# Substitutions in a minibinder designed against 6-carboxy-5,6,7,8-tetrahydropterin synthase

The target was a bacterial 6-carboxy-5,6,7,8-tetrahydropterin synthase.

Target sequence: MICISKTFEFCASHRLARQDWSEQKNADVFGKCTNVHGHNYRLEVSVSGPFQPETQMVMDASLLDSIVQENVIQELDHKHLNSDVPWLQDHIPTVEIILECIWKRLEGSIEQSGNGARLERLVLHETSRIFATRTRD

Starting binder sequence: MSYEEILRELERELERILRQAKRLLRNRSEEDIKRAYDFFYDRAREVFRYLFSELGELAEELDDGPRFYRYFRKMTAAYDRAARRLRRAAR

Structure prediction before any mutation:
Amino acid sequence: MICISKTFEFCASHRLARQDWSEQKNADVFGKCTNVHGHNYRLEVSVSGPFQPETQMVMDASLLDSIVQENVIQELDHKHLNSDVPWLQDHIPTVEIILECIWKRLEGSIEQSGNGARLERLVLHETSRIFATRTRD
Amino acid sequence: MSYEEILRELERELERILRQAKRLLRNRSEEDIKRAYDFFYDRAREVFRYLFSELGELAEELDDGPRFYRYFRKMTAAYDRAARRLRRAAR
């Protein structure tokens, strides 16, 4: 299986908290992560599919760039994830949940680009040492 | 660096980058506009990411979530103002 991959960066702030818990309970459970803090995130997006006969590409990298920028990066970059991103509002914005929500936003758009292209894998780095991965089922 | 120094450094760097990007708008062709936008956003994002890390380190050292949030918003506002000035210059 051959994938084309691109990396993207965004910075955002967040806190790990449940809105229905007291601040003390959030502090007890999440520790310092319940304070507002931020990360320089790095997102790797991998797409698979057959080679396009005329170009010998799986997917045009410029098109992939536009899809991810418009559907994900522009909505996350420079944002406070807990309040500024409608599709994260009902979630605790852990790296795993952010990744899951990104998958849901990209899957249809990539598939609709045509030629059998499909989202194969995402990796979201919250720090240089902490990351989450999802692959297509 | 202090919170105020981080913000001032961002503002200073954005102004420098904006001036450089405006020089690429000489003829206002579609190509010139694209080059100016690419230049500005490439450089501005790099500077923002660097100073955002500095802000994060300072706030973690001081255990200061509220100031982290406030200065993150100030930095974002400064970034947005510089981008709007480029768009206005490109009209």

All structures and binding outcomes described here came from computational prediction, and none was measured.

## 1. Design Y41R + F52H + G56M + F68Y

With Y41R + F52H + G56M in the binder's helix 2 and F68Y in helix 3, predicted binding was stronger than for the starting sequence. His52 kept Phe52's packing on the target's Cys11, Gly38 and His39, gave up Ala12, and hydrogen-bonded to Asn40. Met56 reached target Gly38 and His39, which glycine had not, while Tyr68 added Ser13 and Arg41 grazed Gln69.

Elsewhere, binder Arg45 engaged target Gln69 and Asp77, and binder Asp63 lost its hydrogen bond to Asn35. Broader coverage of the target plausibly helped, although no substitution could be credited alone. This design became the incumbent, the best so far and the parent of the next.

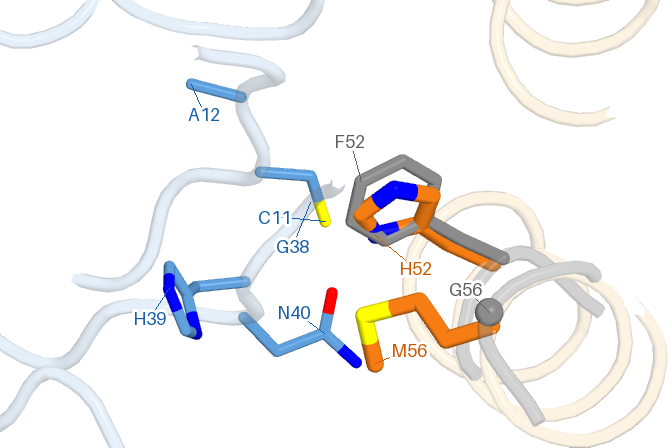
F52H and G56M are shown beside target Cys11, Ala12, Gly38, His39 and Asn40, with old side chains in gray, new ones in orange and target residues in blue. These views use one predicted model apiece and draw its polar contacts as dashes; the text follows the consensus of the predictions, so the two can differ.

## 2. Design T76S

T76S, in helix 3, was predicted to improve binding. Like threonine, serine packed against target His78 and hydrogen-bonded to its backbone. Binder Asp80 gained a hydrogen bond to His78, and Met56 extended its packing to target Asn40. Removing a methyl group may have let the helix settle more favorably, though the contacts at position 76 did not explain the gain. The new incumbent carried Ser76 alongside the earlier substitutions.

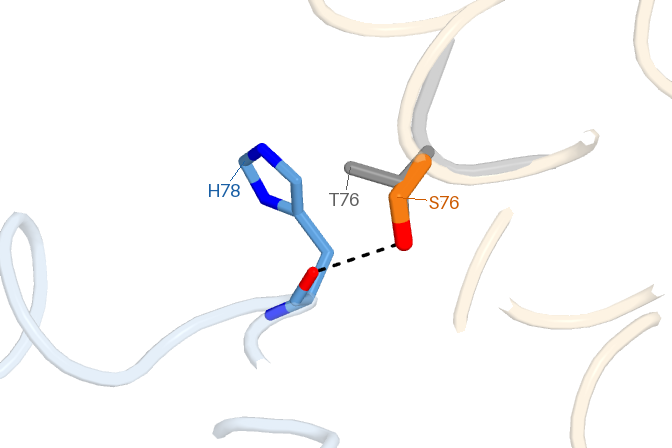
T76S is shown beside target His78.

## 3. Design F48L + S53E + F72L + R73H

Combining F48L + S53E in helix 2 with F72L + R73H in helix 3 made the modelled interaction much weaker. Leu48 lost target Cys11, and Leu72 lost Ala12 and Lys79. His73 hydrogen-bonded to target Asp84, replacing arginine's salt bridge there and its bond to Ser83, while Glu53 preserved the bond to Asn40. The reduced packing of the smaller leucines was a plausible cause, and the design was discarded.

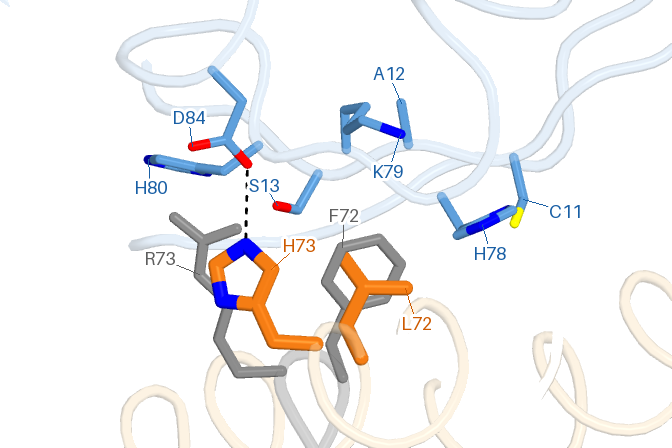
F72L and R73H are shown with target Cys11, Ala12, Ser13, His78, Lys79, His80 and Asp84.

## 4. Design D42E + H52F + M56N + Y68F

The design with D42E + H52F + M56N in helix 2 and Y68F in helix 3 ranked far worse than the incumbent. Phe52 packed broadly but could not hydrogen-bond to target Asn40, and the shorter, polar Asn56 only brushed Gly38 and His39. Phe68 kept tyrosine's partners, and position 42 made no stable contact either way. Binder Arg49 also lost contacts with target Phe10, Cys11 and Asn40, suggesting a looser fit along helix 2.

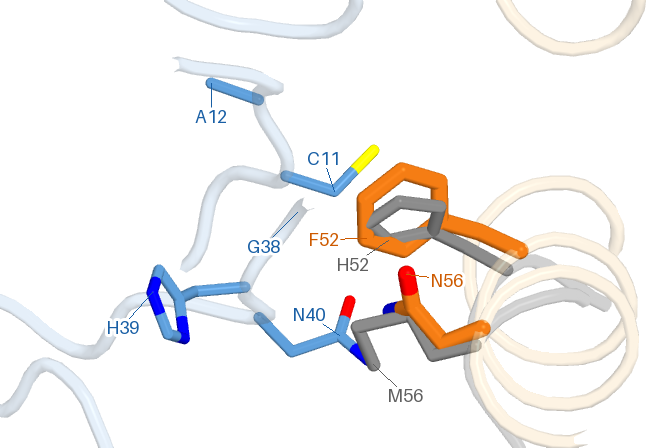
H52F and M56N are shown with target Cys11, Ala12, Gly38, His39 and Asn40.

## 5. Design Y79F

Y79F left predicted binding essentially unchanged. Both rings packed from helix 3 against target His78, so the tyrosine hydroxyl appeared dispensable. With no advantage to the substitution, the incumbent kept Tyr79.

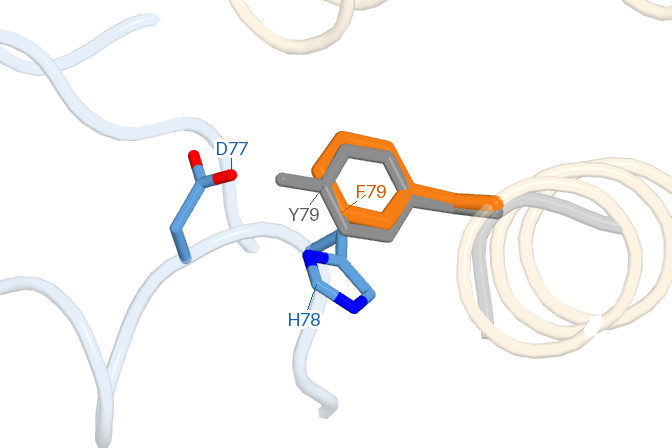
Y79F is shown near target Asp77 and His78.

## 6. Design R49T + H52N + S53L + Y79D

R49T + H52N + S53L in helix 2, together with Y79D in helix 3, was predicted to impair binding severely. Arg49 had formed a salt bridge with target Glu9, packed on Cys11 and hydrogen-bonded to the backbone of Phe10, Asn40 and Tyr41. The short Thr49 reached only Asn40.

Asn52 still bonded to target Asn40 but lost histidine's packing, and Leu53 could not replace serine's hydrogen bond. Asp79 gained a bond to target His78, which apparently did not offset the dismantled helix 2 network. The incumbent stood.

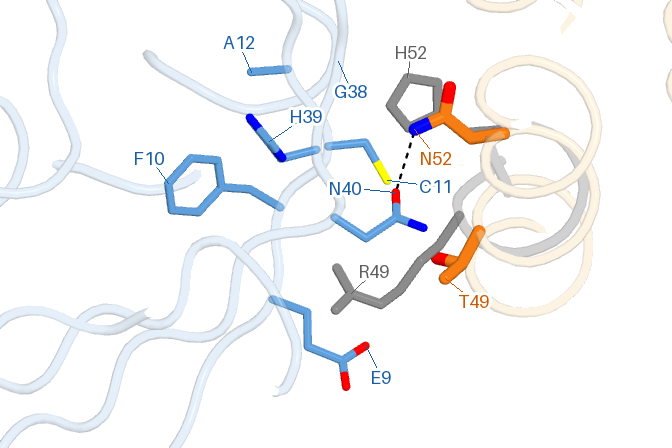
R49T and H52N are shown with target Glu9, Phe10, Cys11, Ala12, Gly38, His39 and Asn40.

## 7. Design H52Q + Y68N + Y79Q + D80T

Predicted binding was far weaker with H52Q in helix 2 and Y68N + Y79Q + D80T in helix 3. No reliable pose emerged, so the new contacts could not be read. The substitutions removed rings that had covered target Cys11, Ser13, Val36 to His39 and His78, along with the carboxylate that bonded to His78. Small or flexible polar groups may have offered too little packing surface.

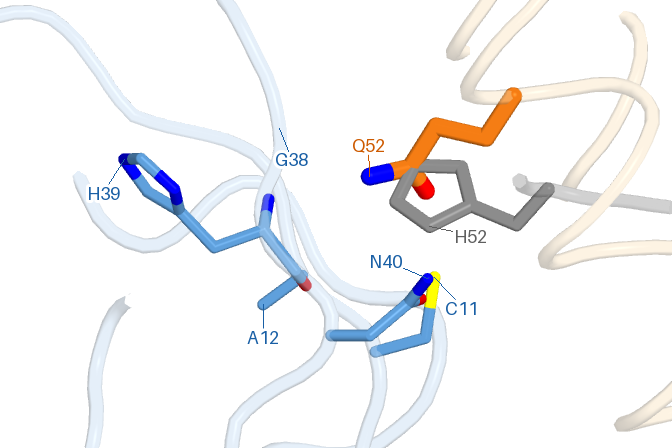
H52Q is shown with target Cys11, Ala12, Gly38, His39 and Asn40.

## 8. Design Y69Q

With Y69Q in helix 3, the binder ranked about level with the incumbent. Glutamine retained tyrosine's packing on target Val36 and His80 and added hydrogen bonds to Ser13 and His80, while binder Met56 lost touch with Asn40. New hydrogen bonds need not bring a net gain, since polar groups must shed water to form them. Tyr69 was retained.

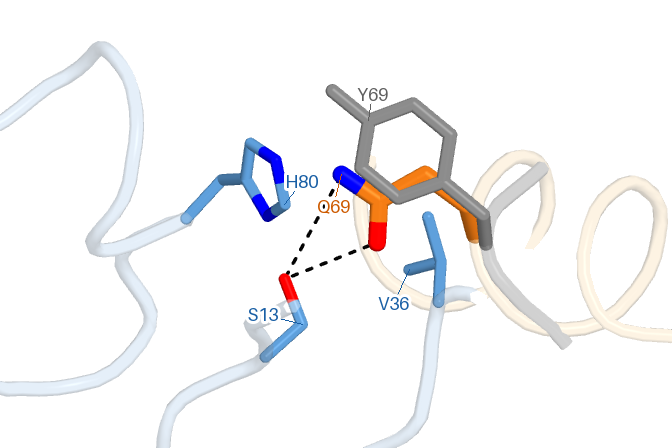
Y69Q is shown with target Ser13, Val36 and His80.

## 9. Design R73K

R73K made no appreciable difference to the modelled interaction. From helix 3, arginine had hydrogen-bonded to target Ser83 and formed a salt bridge with Asp84, whereas lysine held no lasting contact. These interactions therefore seemed to contribute little, perhaps because water competed for them. The incumbent kept Arg73.

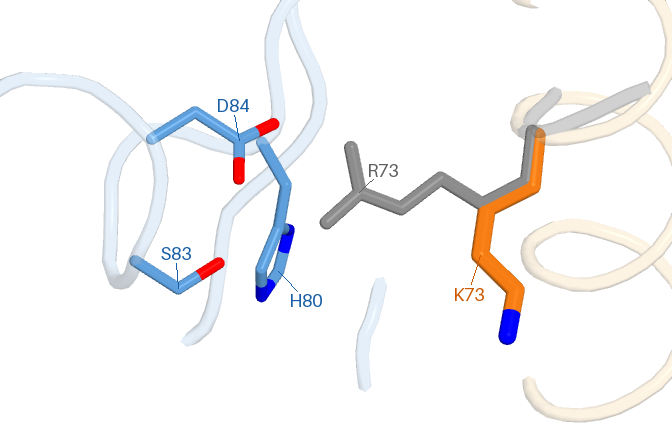
R73K is shown near target His80, Ser83 and Asp84.

## 10. Design F72L

The binder carrying F72L alone was predicted to bind worse. In helix 3, phenylalanine had spanned target Ala12, Ser13, His78 and Lys79, but leucine touched only Ser13. Binder Asp80 also lost its hydrogen bond to His78, although Ser76 gained one. Hydrophobicity alone seemed insufficient, with the broad ring needed to fill this site. The substitution was rejected, and it probably accounted for part of the decline in design 3.

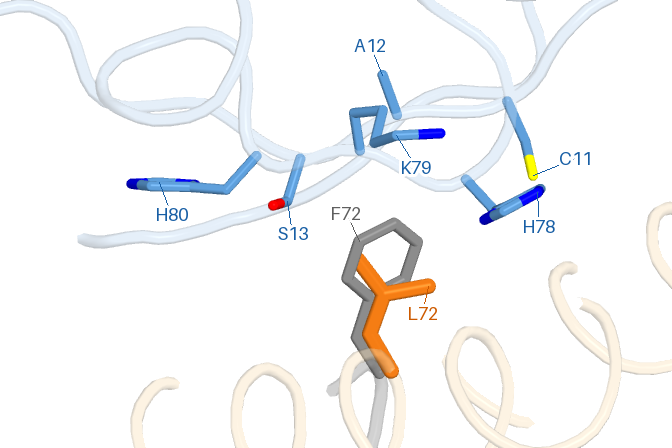
F72L is shown with target Cys11, Ala12, Ser13, His78, Lys79 and His80.

## 11. Design R41Y + M56I + G65S + Y79M

R41Y + M56I in helix 2 and G65S + Y79M in helix 3 together left predicted binding about the same. Tyr41 gave up only a glancing contact with target Gln69, Ile56 still covered Gly38 and His39, and Met79 still packed on His78. Ser65 added a hydrogen bond to the backbone of target Val36, while binder Arg49 lost its bond to Phe10. These positions appeared tolerant, although opposing effects could have cancelled. Nothing was carried forward.

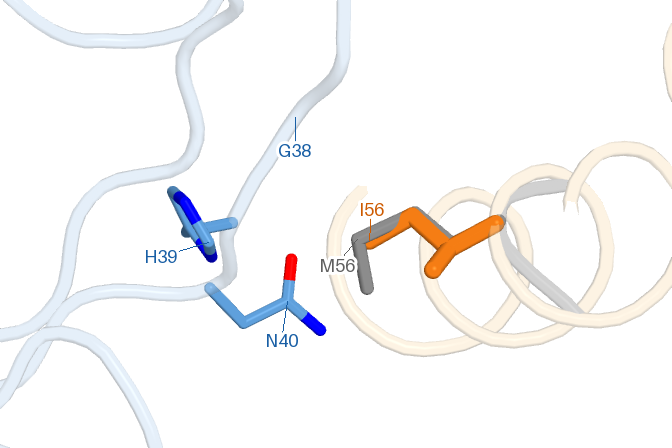
M56I is shown with target Gly38, His39 and Asn40.

## 12. Design R41E + F48I + R49Q + R73K

The modelled interaction weakened with R41E + F48I + R49Q in helix 2 and R73K in helix 3. Neutral Gln49 still packed on target Glu9 and Asn40 but lost the salt bridge and arginine's bonds to the target backbone. Ile48 lost Cys11, Glu41 and Lys73 had no stable partners, and binder Arg45 released target Gln69 and Asp77. Because R73K alone had been neutral, the helix 2 substitutions were the likelier cause. The incumbent remained.

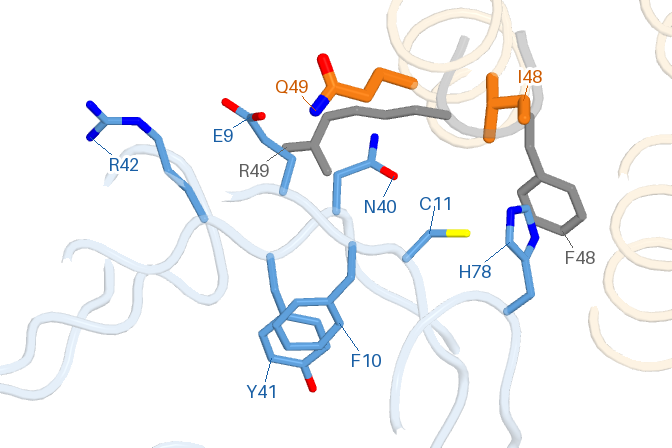
R49Q and F48I are shown with target Glu9, Phe10, Cys11, Asn40, Tyr41, Arg42 and His78.

## 13. Design M56I

On its own, M56I ranked much as the incumbent did and was not adopted. Isoleucine in helix 2 preserved packing on target Gly38 and His39 but did not reach Asn40. As in design 11, either hydrophobic side chain seemed adequate, and methionine's extra reach appeared unimportant.

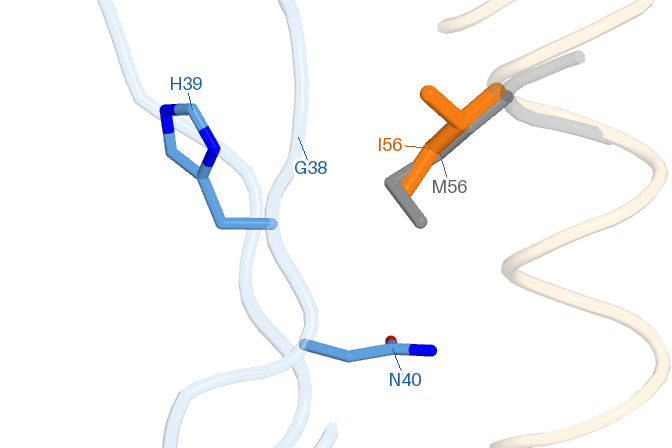
M56I is shown beside target Gly38, His39 and Asn40.

## 14. Design F48R + G65R + Y69T + Y79W

F48R in helix 2 and G65R + Y69T + Y79W in helix 3 were jointly predicted to impair binding greatly. Arg48 and Trp79 kept their predecessors' partners, Arg65 packed on target Asn35, and Thr69 lost His80 and scarcely met Val36. Binder Arg49 lost target Phe10 and Cys11. Placing a charge where Phe48 had lain against Cys11 and His78 may have been costly, but the contacts did not single out a cause. The design was dropped.

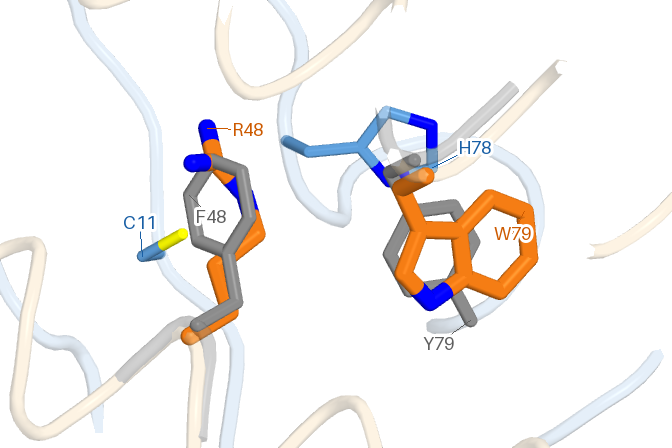
F48R and Y79W are shown with target Cys11 and His78.

## 15. Design R45I + R49F + H52E + F72H

With R45I + R49F + H52E in helix 2 and F72H in helix 3, the binder ranked far worse. Its placement on the target was too uncertain to assign contacts. The arginines that had paired with target Asp77 and Glu9 were gone, and a new carboxylate replaced His52. Poorer charge complementarity, along with a more polar ring at position 72, offered a plausible explanation.

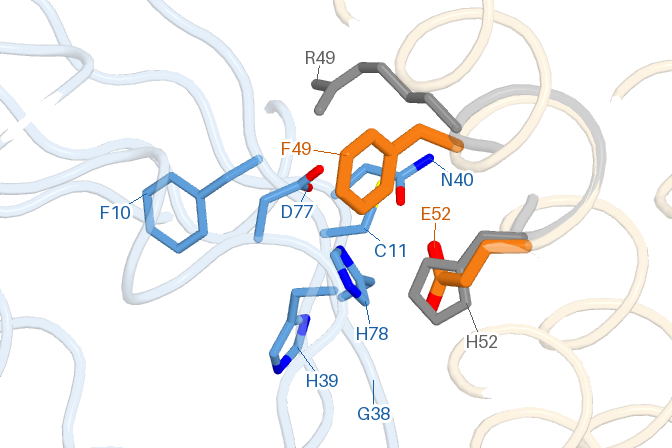
R49F and H52E are shown with the variant laid onto the incumbent's pose, near target Phe10, Cys11, Gly38, His39, Asn40, Asp77 and His78.

## 16. Design H52F + Y68F + R73K + K74A

Predicted binding was weaker for H52F in helix 2 combined with Y68F + R73K + K74A in helix 3. Phe52 kept its packing but lost the hydrogen bond to target Asn40, and binder Arg49 and Met56 also lost contacts with Asn40. Phe68 retained its partners, while neither Lys73 nor position 74 engaged the target. Together with design 4, this suggested a preference for His52, although Y68F accompanied H52F both times and could have contributed. The incumbent was kept.

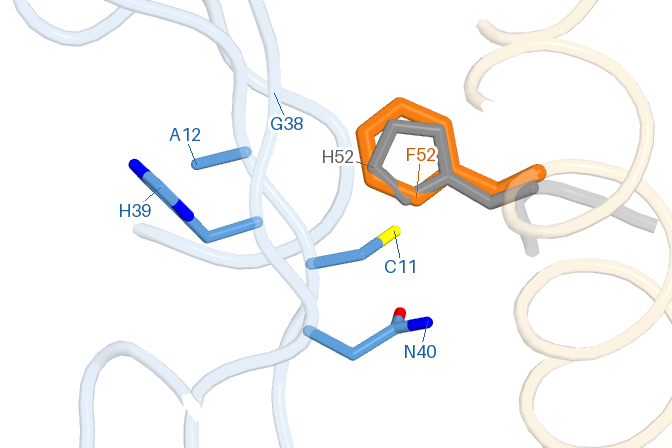
H52F is shown with target Cys11, Ala12, Gly38, His39 and Asn40.

## 17. Design R41H

R41H neither improved nor impaired predicted binding noticeably. Histidine in helix 2 lost arginine's marginal contact with target Gln69, while binder Arg45 gained packing on Ile73. Position 41 thus seemed peripheral, and Arg41 stayed.

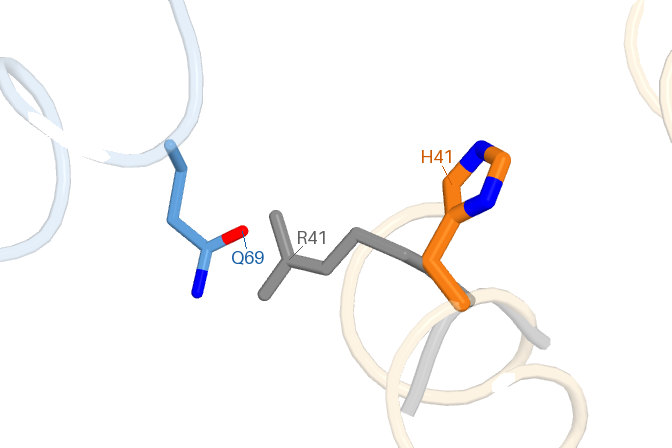
R41H is shown near target Gln69.

## 18. Design G65F

After G65F in helix 3, the modelled interaction was about as strong as before. Glycine had only skimmed target Val36, whereas phenylalanine packed on Asn35 and His37, and binder Tyr68 gained a hydrogen bond to the Gly38 backbone. The site evidently had room for a ring, but the added contacts brought no clear benefit, and Gly65 was retained.

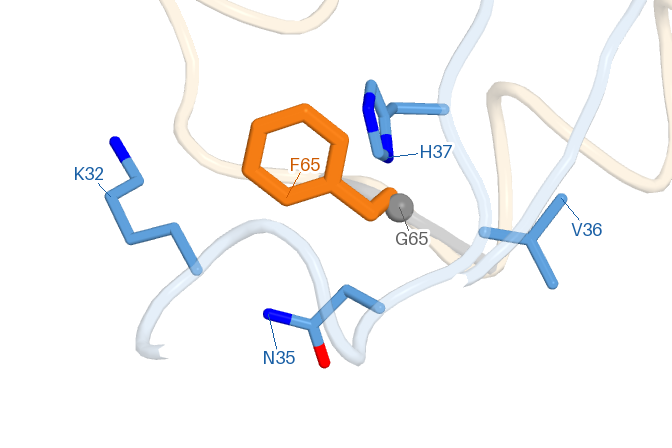
G65F is shown with target Lys32, Asn35, Val36 and His37.

## The final binder and the target's preferences

Design 2, carrying Y41R + F52H + G56M + F68Y + T76S, was the best overall. It was predicted to bind better than the starting sequence, with a confidently modelled interface.

Final binder sequence: MSYEEILRELERELERILRQAKRLLRNRSEEDIKRAYDFFRDRAREVFRYLHSELMELAEELDDGPRYYRYFRKMSAAYDRAARRLRRAAR

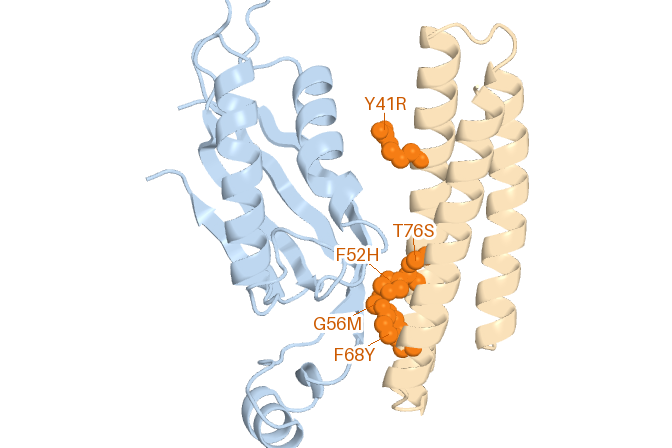
The whole final complex is shown with the target in pale blue, the binder in pale orange and side chains that differ from the start as orange spheres.

On helix 3, the predictions favored a phenylalanine at position 72 spanning target Ala12, Ser13, His78 and Lys79, and serine over threonine at 76, beside His78. Single substitutions supported both preferences.

The remaining preferences rested mainly on combined substitutions. On helix 2, the predictions favored arginines at 45 and 49 facing target Asp77 and Glu9, phenylalanine at 48 against Cys11 and His78, and a histidine at 52 that both packed and hydrogen-bonded to Asn40. A hydrophobic residue at 56 and tyrosine at 68 completed the coverage around target Gly38.

Binder positions 41, 65, 69, 73 and 79 accepted some alternatives without predicted gain, even when contacts were added. The predictions argued against shrinking Phe72, stripping away the interfacial arginines of helix 2, or replacing several packing rings with small polar or charged side chains.